The site on FliS, a bacterial flagellar export chaperone, posed a problem of mixed chemistry. Nonpolar and charged side chains share a largely helical surface, and a binder had to cover the former without leaving the latter cut off from both water and polar partners. All structures, and all judgments of whether binding rose, fell or held, were computed rather than measured.

Target sequence: MSNPYASSAGNAYRETEILSATPGRLVVLTFDGLLAALARARVGITMGNDDVRIAGFDKARLMLGELLAALDVERGGDIARQLSGLYVFLLSELVTLGVRPDVATLDRITGIVRELRDAFHQIADTPRREVA

Starting 76-residue minibinder: MATKEEILKIFSILVDKLLKFAKSSKEAKKVVKGAYLAFVEFIDEELDFSEEEFKELSEKMEEIAKKKLKEFKEKQ

Computed backbone of the complex, before any changes:
Amino acid sequence: MSNPYASSAGNAYRETEILSATPGRLVVLTFDGLLAALARARVGITMGNDDVRIAGFDKARLMLGELLAALDVERGGDIARQLSGLYVFLLSELVTLGVRPDVATLDRITGIVRELRDAFHQIADTPRREVA
Amino acid sequence: MATKEEILKIFSILVDKLLKFAKSSKEAKKVVKGAYLAFVEFIDEELDFSEEEFKELSEKMEEIAKKKLKEFKEKQ
Repeated sequence: MSNPYASSAGNAYRETEILSATPGRLVVLTFDGLLAALARARVGITMGNDDVRIAGFDKARLMLGELLAALDVERGGDIARQLSGLYVFLLSELVTLGVRPDVATLDRITGIVRELRDAFHQIADTPRREVA
Repeated sequence: MATKEEILKIFSILVDKLLKFAKSSKEAKKVVKGAYLAFVEFIDEELDFSEEEFKELSEKMEEIAKKKLKEFKEKQ
């Protein structure tokens, strides 16, 4: 997408979308979406609202599917396959939660996702000394 | 500009926190190995370390992961 000519000049509908799409940044954004969906599912469980719970888990599975689909199988199939083991584990836990909702398990999975997200954010957001 | 020492500290803390959520040695290994690989990929893509520095950093993170997984198993 970052064609040589277009990426240097840019126009209105290419400016923000393409230049911010690094693998690490996409992971953080996708984890944020996943966390929001898990929070919605949690509300559904605590309120006894099946529609909210199901919608939350459905979106959580969709967001995790995006993480899996975004893996660069074309560039590094072995690395992508090994990294997908984490995402497959999380997906398996979400499937189980969809069948048998459990706030304690949901909070555990949410904690794992949050810690991963926070660690990536810290590395990406570490102060930069441009002259150093 | 994250130094190698800062990255190792962040990773070590991450592993400690992830292990608090793990219910078994099997789960701990999956989560910690996944975190290690995700960190390696992120560092390779987002930071400008030399090949030598990247190899050193990756090896040290792997050592941290192995040590903490061993400690977790011993506490079971």

Each candidate was made from the reference, the best design so far, and compared with it. Substituted residues are the binder's, and the residues they contact are the target's.

## Candidate 1

Leucine 14, which lay against Glu115, Leu116 and Ala119 from the binder's first helix, was changed to isoleucine. Once this was in the sequence, predicted affinity was far lower, and the reference stood. No reliable complex emerged. Isoleucine branches closer to the backbone, so shape probably mattered as well as hydrophobicity.

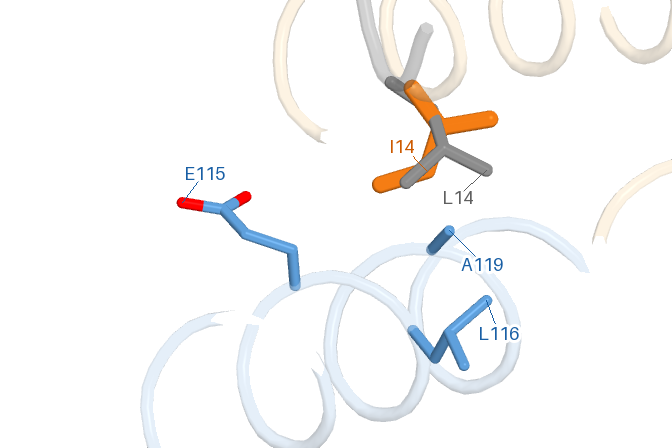
Leucine 14 to isoleucine beside Glu115, Leu116 and Ala119, with the old side chain gray, the new one orange and target residues blue. Only one of the repeated predictions is pictured each time, with dashes for its possible hydrogen bonds; the discussion ignores those that don't recur across predictions.

## Candidate 2

Lysine 23 to serine came with phenylalanine 42 to tyrosine. The lysine had sat against the like-charged Arg108, and the phenylalanine against Gly24, Phe120, Ile123 and Ala124. After these substitutions, computed affinity was higher, and both were carried forward. Serine only grazed Arg108, tyrosine traded Ala124 for Val27 and Leu71, and binder Glu6 gained a salt bridge to Arg129. Reduced repulsion or broader packing could have been responsible.

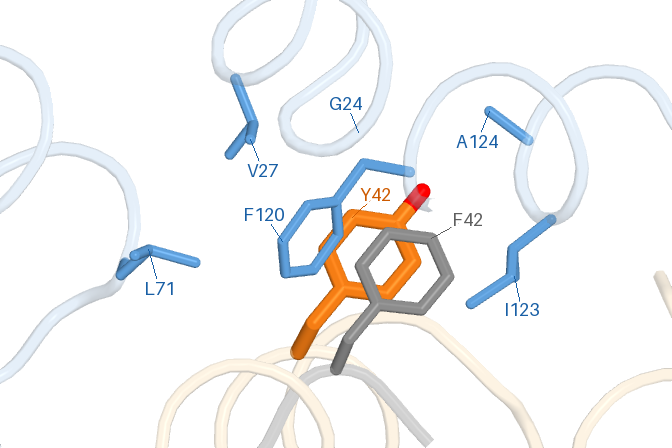
Phenylalanine 42 to tyrosine among Gly24, Val27, Leu71, Phe120 and Ile123.

## Candidate 3

Leucine 14 to isoleucine, again opposite Glu115, Leu116 and Ala119, was paired with leucine 47 to tyrosine, at a loop position that brushed Ile123. This variant was predicted to be much less able to bind and was dropped. Its placement was uncertain, and since isoleucine alone had done the same, little could be learned about the tyrosine.

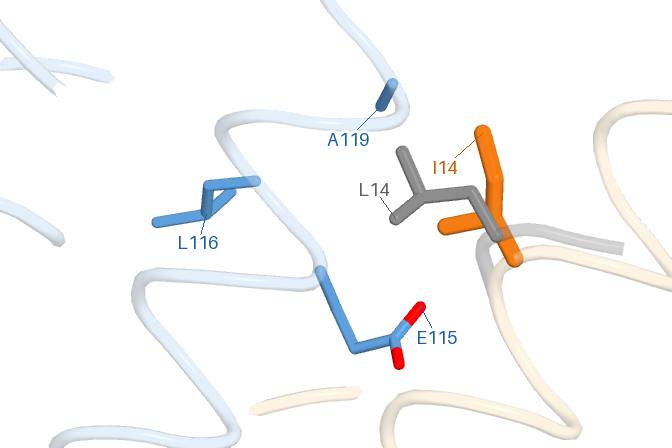
Leucine 14 to isoleucine near Glu115, Leu116 and Ala119.

## Candidate 4

Tyrosine 42 to arginine accompanied glutamate 46 to aspartate. The tyrosine had occupied the nonpolar patch around Val27 and Phe120, while the glutamate touched Pro23 and hydrogen-bonded to the Gly24 backbone. With both in place, modelled affinity fell sharply, and neither was kept. No dependable binding geometry was found. Burying arginine's charge was a plausible cause, though the shorter acid may have contributed.

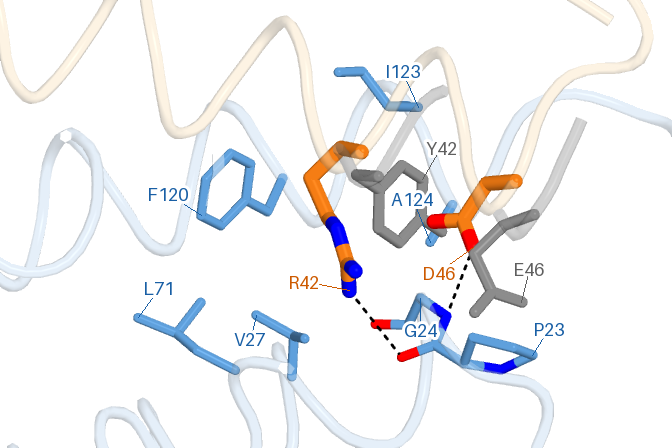
Tyrosine 42 to arginine and glutamate 46 to aspartate around Pro23, Gly24, Val27 and Phe120.

## Candidate 5

Phenylalanine 21 to lysine was combined with glutamate 27 to aspartate. The phenylalanine had covered Arg108, Gly111 and Ile112, with a backbone hydrogen bond to Arg108. The glutamate had touched Phe89 and formed a salt bridge with Arg108. Afterwards, expected affinity was lower, so the reference remained. Lysine reached Glu115, but both polar links to Arg108 disappeared and aspartate lay near the like-charged Glu93, any of which could have mattered.

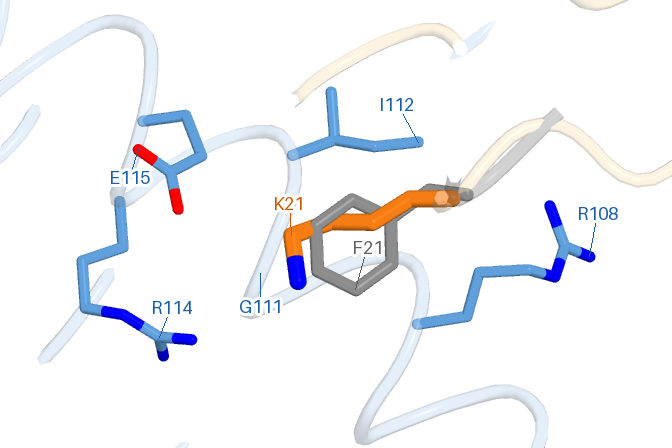
Phenylalanine 21 to lysine beside Arg108, Gly111, Ile112 and Glu115.

## Candidate 6

Glutamate 27 to asparagine altered the acid paired with Arg108, and lysine 30 to glycine altered a residue skimming Gly85, Leu86 and Phe89. The variant was computed to bind far less well and was set aside. Asparagine retained Phe89 without the salt bridge, and binder Glu6 lost Arg129. Glycine, which made little contact, may also have destabilized the binder's second helix.

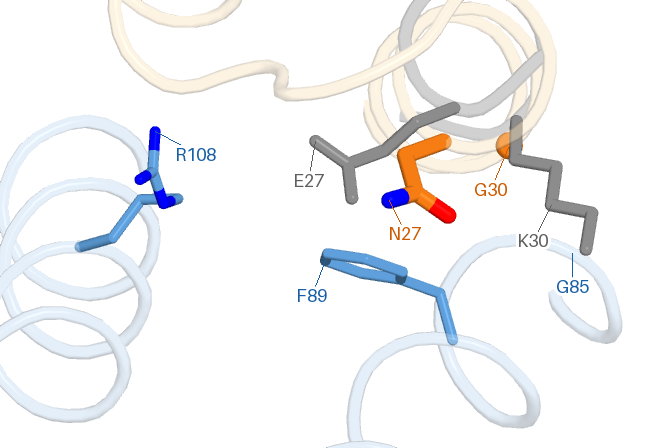
Glutamate 27 to asparagine and lysine 30 to glycine near Gly85, Phe89 and Arg108.

## Candidate 7

Phenylalanine 21, over Arg108, Gly111 and Ile112, became threonine, while leucine 37, beside Gln82, became phenylalanine. Once both were present, predicted affinity was essentially unchanged, and the reference stayed. Threonine scarcely reached the target, whereas the new ring added Ile79. Either the effects offset each other or the ring at 21 was dispensable.

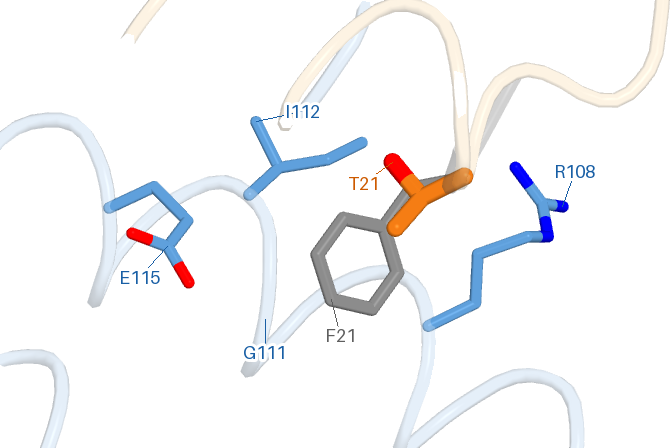
Phenylalanine 21 to threonine near Arg108, Gly111 and Ile112.

## Candidate 8

Lysine 30 to isoleucine came with glutamate 46 to tyrosine. The lysine had only brushed the Phe89 region, and the glutamate had rested on Pro23 and Gly24. After these substitutions, modelled affinity was higher, making this the reference. Isoleucine settled against Phe89, while tyrosine added Val27 and hydrogen-bonded to the backbone of Ala70 instead of Gly24. Both replaced charges beside nonpolar surface, so either may have helped.

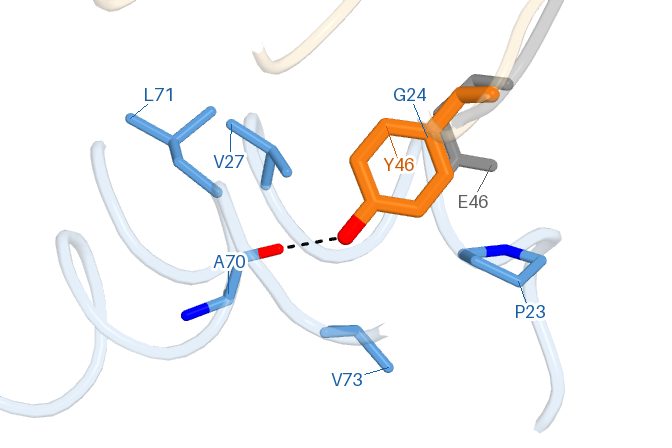
Glutamate 46 to tyrosine among Pro23, Gly24, Val27 and Ala70.

## Candidate 9

Isoleucine 30, on Phe89, was changed to valine, and tyrosine 46, on Pro23, Gly24 and Val27 and bonded to Ala70, to phenylalanine. The variant was predicted to bind about as well and was not adopted. Valine met Gly85 and Phe89, and phenylalanine retained Pro23 and Val27, suggesting that similar nonpolar cover sufficed.

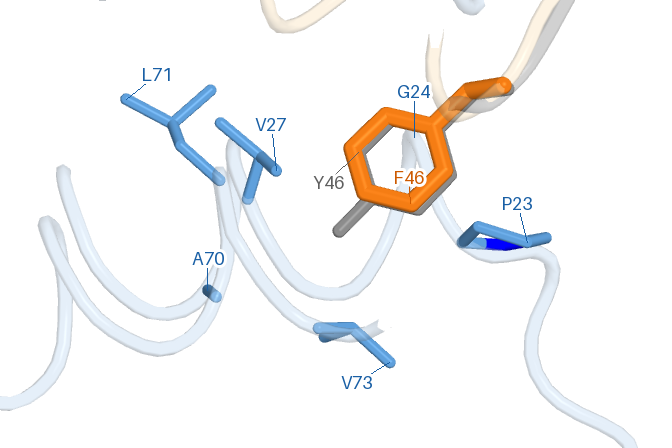
Tyrosine 46 to phenylalanine near Pro23, Val27 and Ala70.

## Candidate 10

Leucine 18, against Ile112 and Leu116, became threonine, and glutamate 41, against the like-charged Asp72, became phenylalanine. With these in the sequence, computed affinity was far lower, and both were discarded. Phenylalanine found Leu71 and Ile79, but threonine made only glancing contact, and binder Lys17 lost its salt bridge to Glu115. Loosened packing along the first helix was a likely contributor.

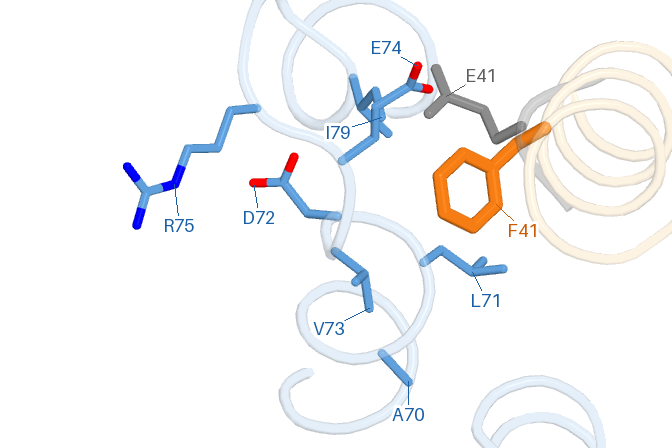
Glutamate 41 to phenylalanine near Leu71, Asp72 and Ile79.

## Candidate 11

Phenylalanine 21, spanning Arg108, Gly111, Ile112 and Glu115, became tyrosine, and glutamate 45, beside Glu74, became glutamine. Afterwards, expected affinity was about the same, leaving the reference in place. Tyrosine reproduced the old ring's contacts, and glutamine hydrogen-bonded to the Leu71 backbone without evident benefit.

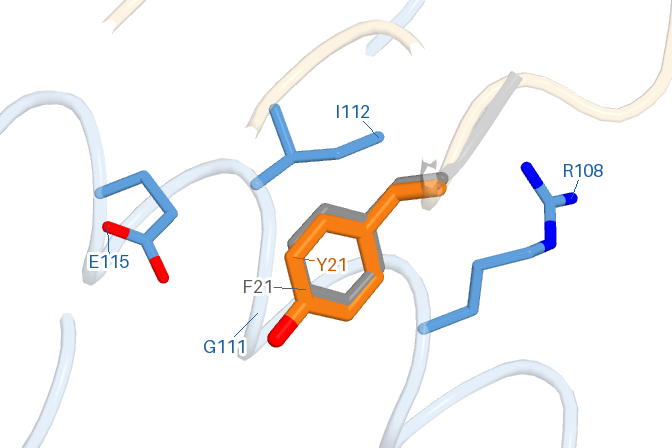
Phenylalanine 21 to tyrosine against Arg108, Gly111, Ile112 and Glu115.

## Candidate 12

Leucine 18 to aspartate, opposite Ile112 and Leu116, was paired with glutamate 45 to tyrosine, beside Glu74. This variant was modelled as far less able to bind and went no further. It could not be placed reliably on FliS. A charge against nonpolar side chains was the likelier problem, although the tyrosine could not be excluded.

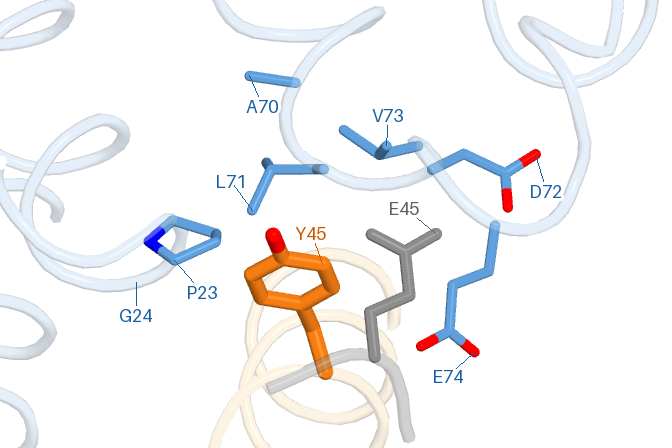
Glutamate 45 to tyrosine near Pro23, Leu71 and Glu74, with the variant laid onto the earlier design's pose.

## Candidate 13

Tyrosine 46, whose contacts included the Ala70 hydrogen bond, was changed to phenylalanine alone. Once this was made, predicted affinity was about level, and tyrosine was retained. The ring still covered Pro23, Gly24 and Val27, implying that the hydroxyl added little.

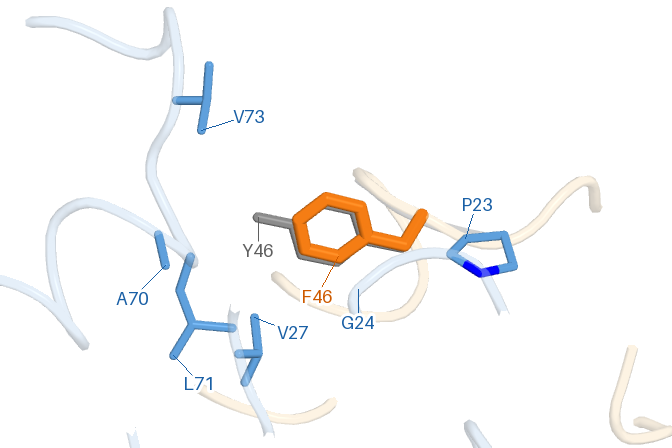
Tyrosine 46 to phenylalanine beside Pro23, Gly24, Val27 and Ala70.

## Candidate 14

Glutamate 27, the partner of Arg108, became aspartate, and tyrosine 46, over Pro23, Gly24 and Val27, returned to glutamate. After this pair, computed affinity was lower, and the reference held. Aspartate kept Phe89 but seemed too short for the salt bridge, glutamate touched only Pro23, and binder Phe21 lost its hydrogen bond to Arg108. Both sites may have contributed.

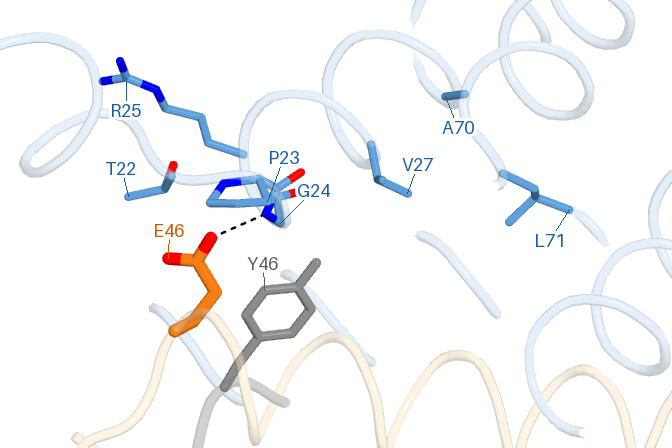
Tyrosine 46 to glutamate near Pro23, Gly24 and Val27.

## Candidate 15

Tyrosine 42 to methionine came with glutamate 45 to phenylalanine. The tyrosine had filled the patch around Phe120 and hydrogen-bonded to the Gly24 backbone, and the glutamate had touched Glu74. The variant was expected to bind much less well and was dropped. Phenylalanine added Pro23, but methionine lost Val27, Leu71 and the hydrogen bond, and binder Tyr46 lost Val27 and Ala70. The neighboring rings may have supported each other.

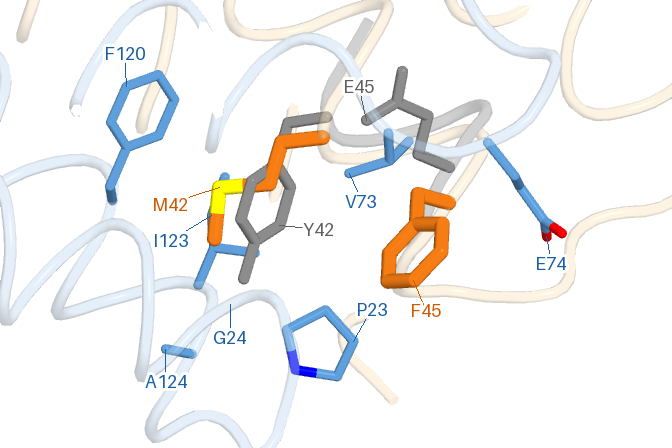
Tyrosine 42 to methionine and glutamate 45 to phenylalanine near Pro23, Glu74, Phe120 and Ile123.

## Candidate 16

Valine 31, set against Phe89 and Ile112, was changed to alanine. With alanine there, predicted affinity fell steeply, so valine stayed. Alanine merely brushed Leu86, and binder Leu18 and Phe21 also lost contacts. The missing methyl groups probably left a gap that disturbed the surrounding packing.

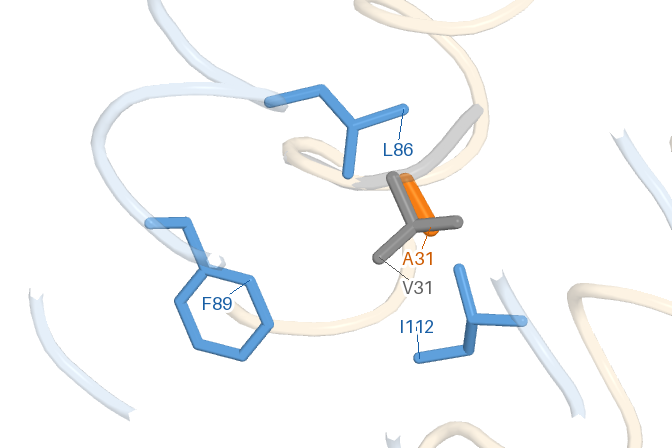
Valine 31 to alanine among Leu86, Phe89 and Ile112.

## Candidate 17

Glutamate 45, next to Glu74, was changed to alanine. Afterwards, modelled affinity was about the same, and the reference was kept. Alanine had no persistent contact with FliS, suggesting that the glutamate had contributed little.

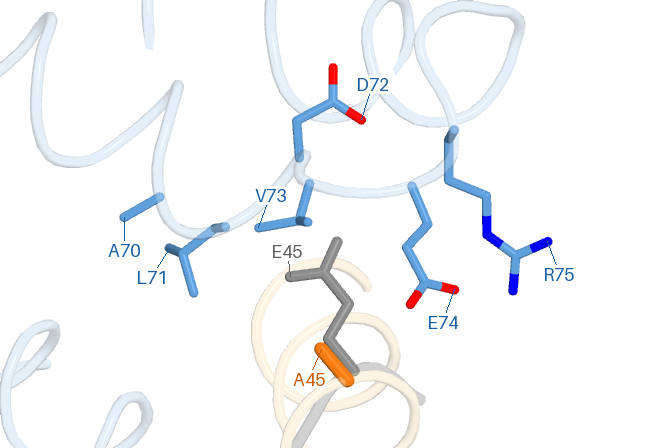
Glutamate 45 to alanine near Asp72, Glu74 and Arg75.

## Candidate 18

Tyrosine 42, against Gly24, Val27, Leu71, Phe120 and Ile123, was changed to methionine alone. This variant was predicted to be less able to bind and was not kept. Methionine touched Gly24, Phe120 and Ala124 without a hydrogen bond, apparently filling the patch less well than the ring. The larger drop in candidate 15 suggested an added cost from phenylalanine 45 in that pairing.

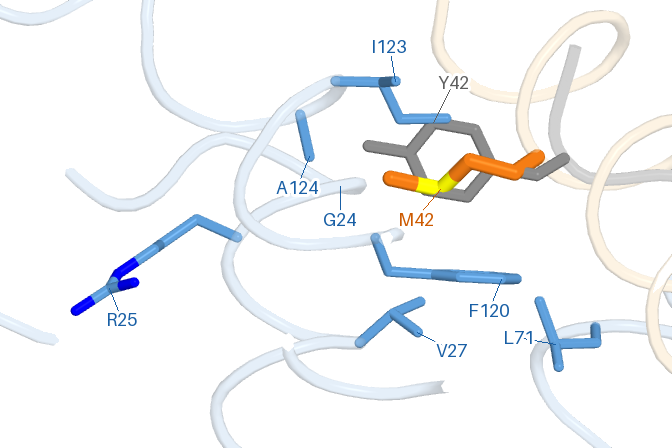
Tyrosine 42 to methionine among Gly24, Val27, Phe120 and Ala124.

## Candidate 19

Leucine 37, which had no lasting target contact in the current reference, was changed to alanine. Once it was in the sequence, predicted affinity was higher, and this became the reference. Alanine nestled against Ile79, Gln82 and Leu83, while binder Lys33 reached Gln82 and binder Tyr36 and Val40 reached Ile79. The small side chain probably let the helix approach more closely, although the phenylalanine in candidate 7 showed that bulk could be accommodated.

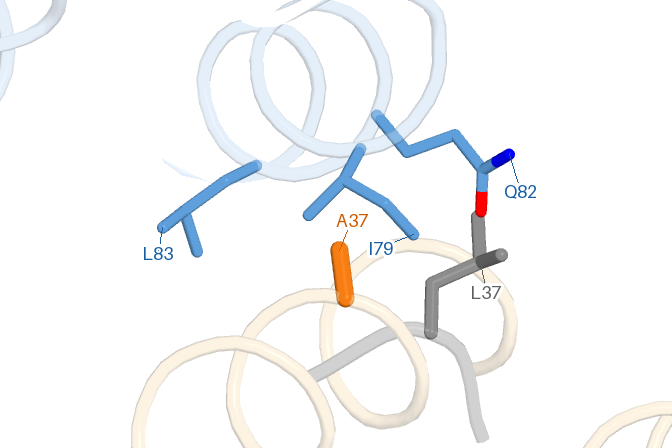
Leucine 37 to alanine beside Ile79, Gln82 and Leu83.

## What the predictions favored

Candidate 19 was the best overall, carrying Ser23, Ile30, Ala37, Tyr42 and Tyr46. Its interface was modelled confidently, and its predicted binding was far better than that of the starting design.

Final sequence: MATKEEILKIFSILVDKLLKFASSSKEAKIVVKGAYAAFVEYIDEYLDFSEEEFKELSEKMEEIAKKKLKEFKEKQ

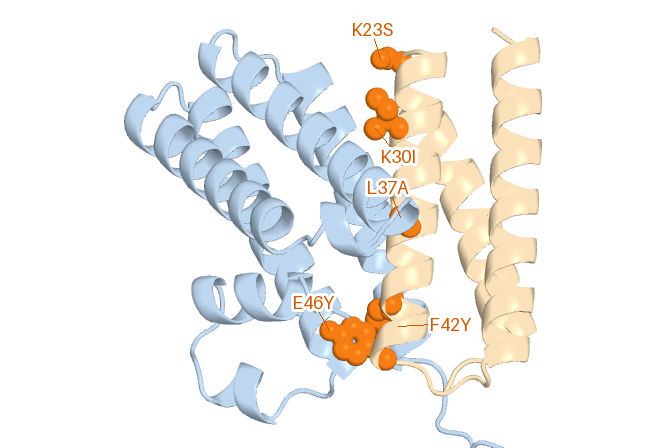
The final complex, with FliS pale blue, the binder pale orange and side chains that differ from the start as orange spheres.

The predictions favored closely fitted nonpolar residues: binder Leu14 against target Leu116 and Ala119, binder Val31 between target Phe89 and Ile112, and probably binder Leu18 on target Ile112. They favored tyrosine at binder position 42 over target Val27 and Phe120, either tyrosine or phenylalanine at 46 over target Pro23, isoleucine or valine at 30, and alanine at 37. Binder Glu27 appeared worth keeping for its salt bridge to target Arg108, though it was never varied alone. Binder position 45 tolerated alanine or glutamine, and 21 allowed some variation.

The binder substitutions to avoid, on these predictions, were isoleucine at 14, alanine at 31 and methionine at 42. Evidence from paired substitutions also weighed against polar residues at 18, arginine at 42, shorter side chains at 27, glycine at 30 and aromatic rings at 45.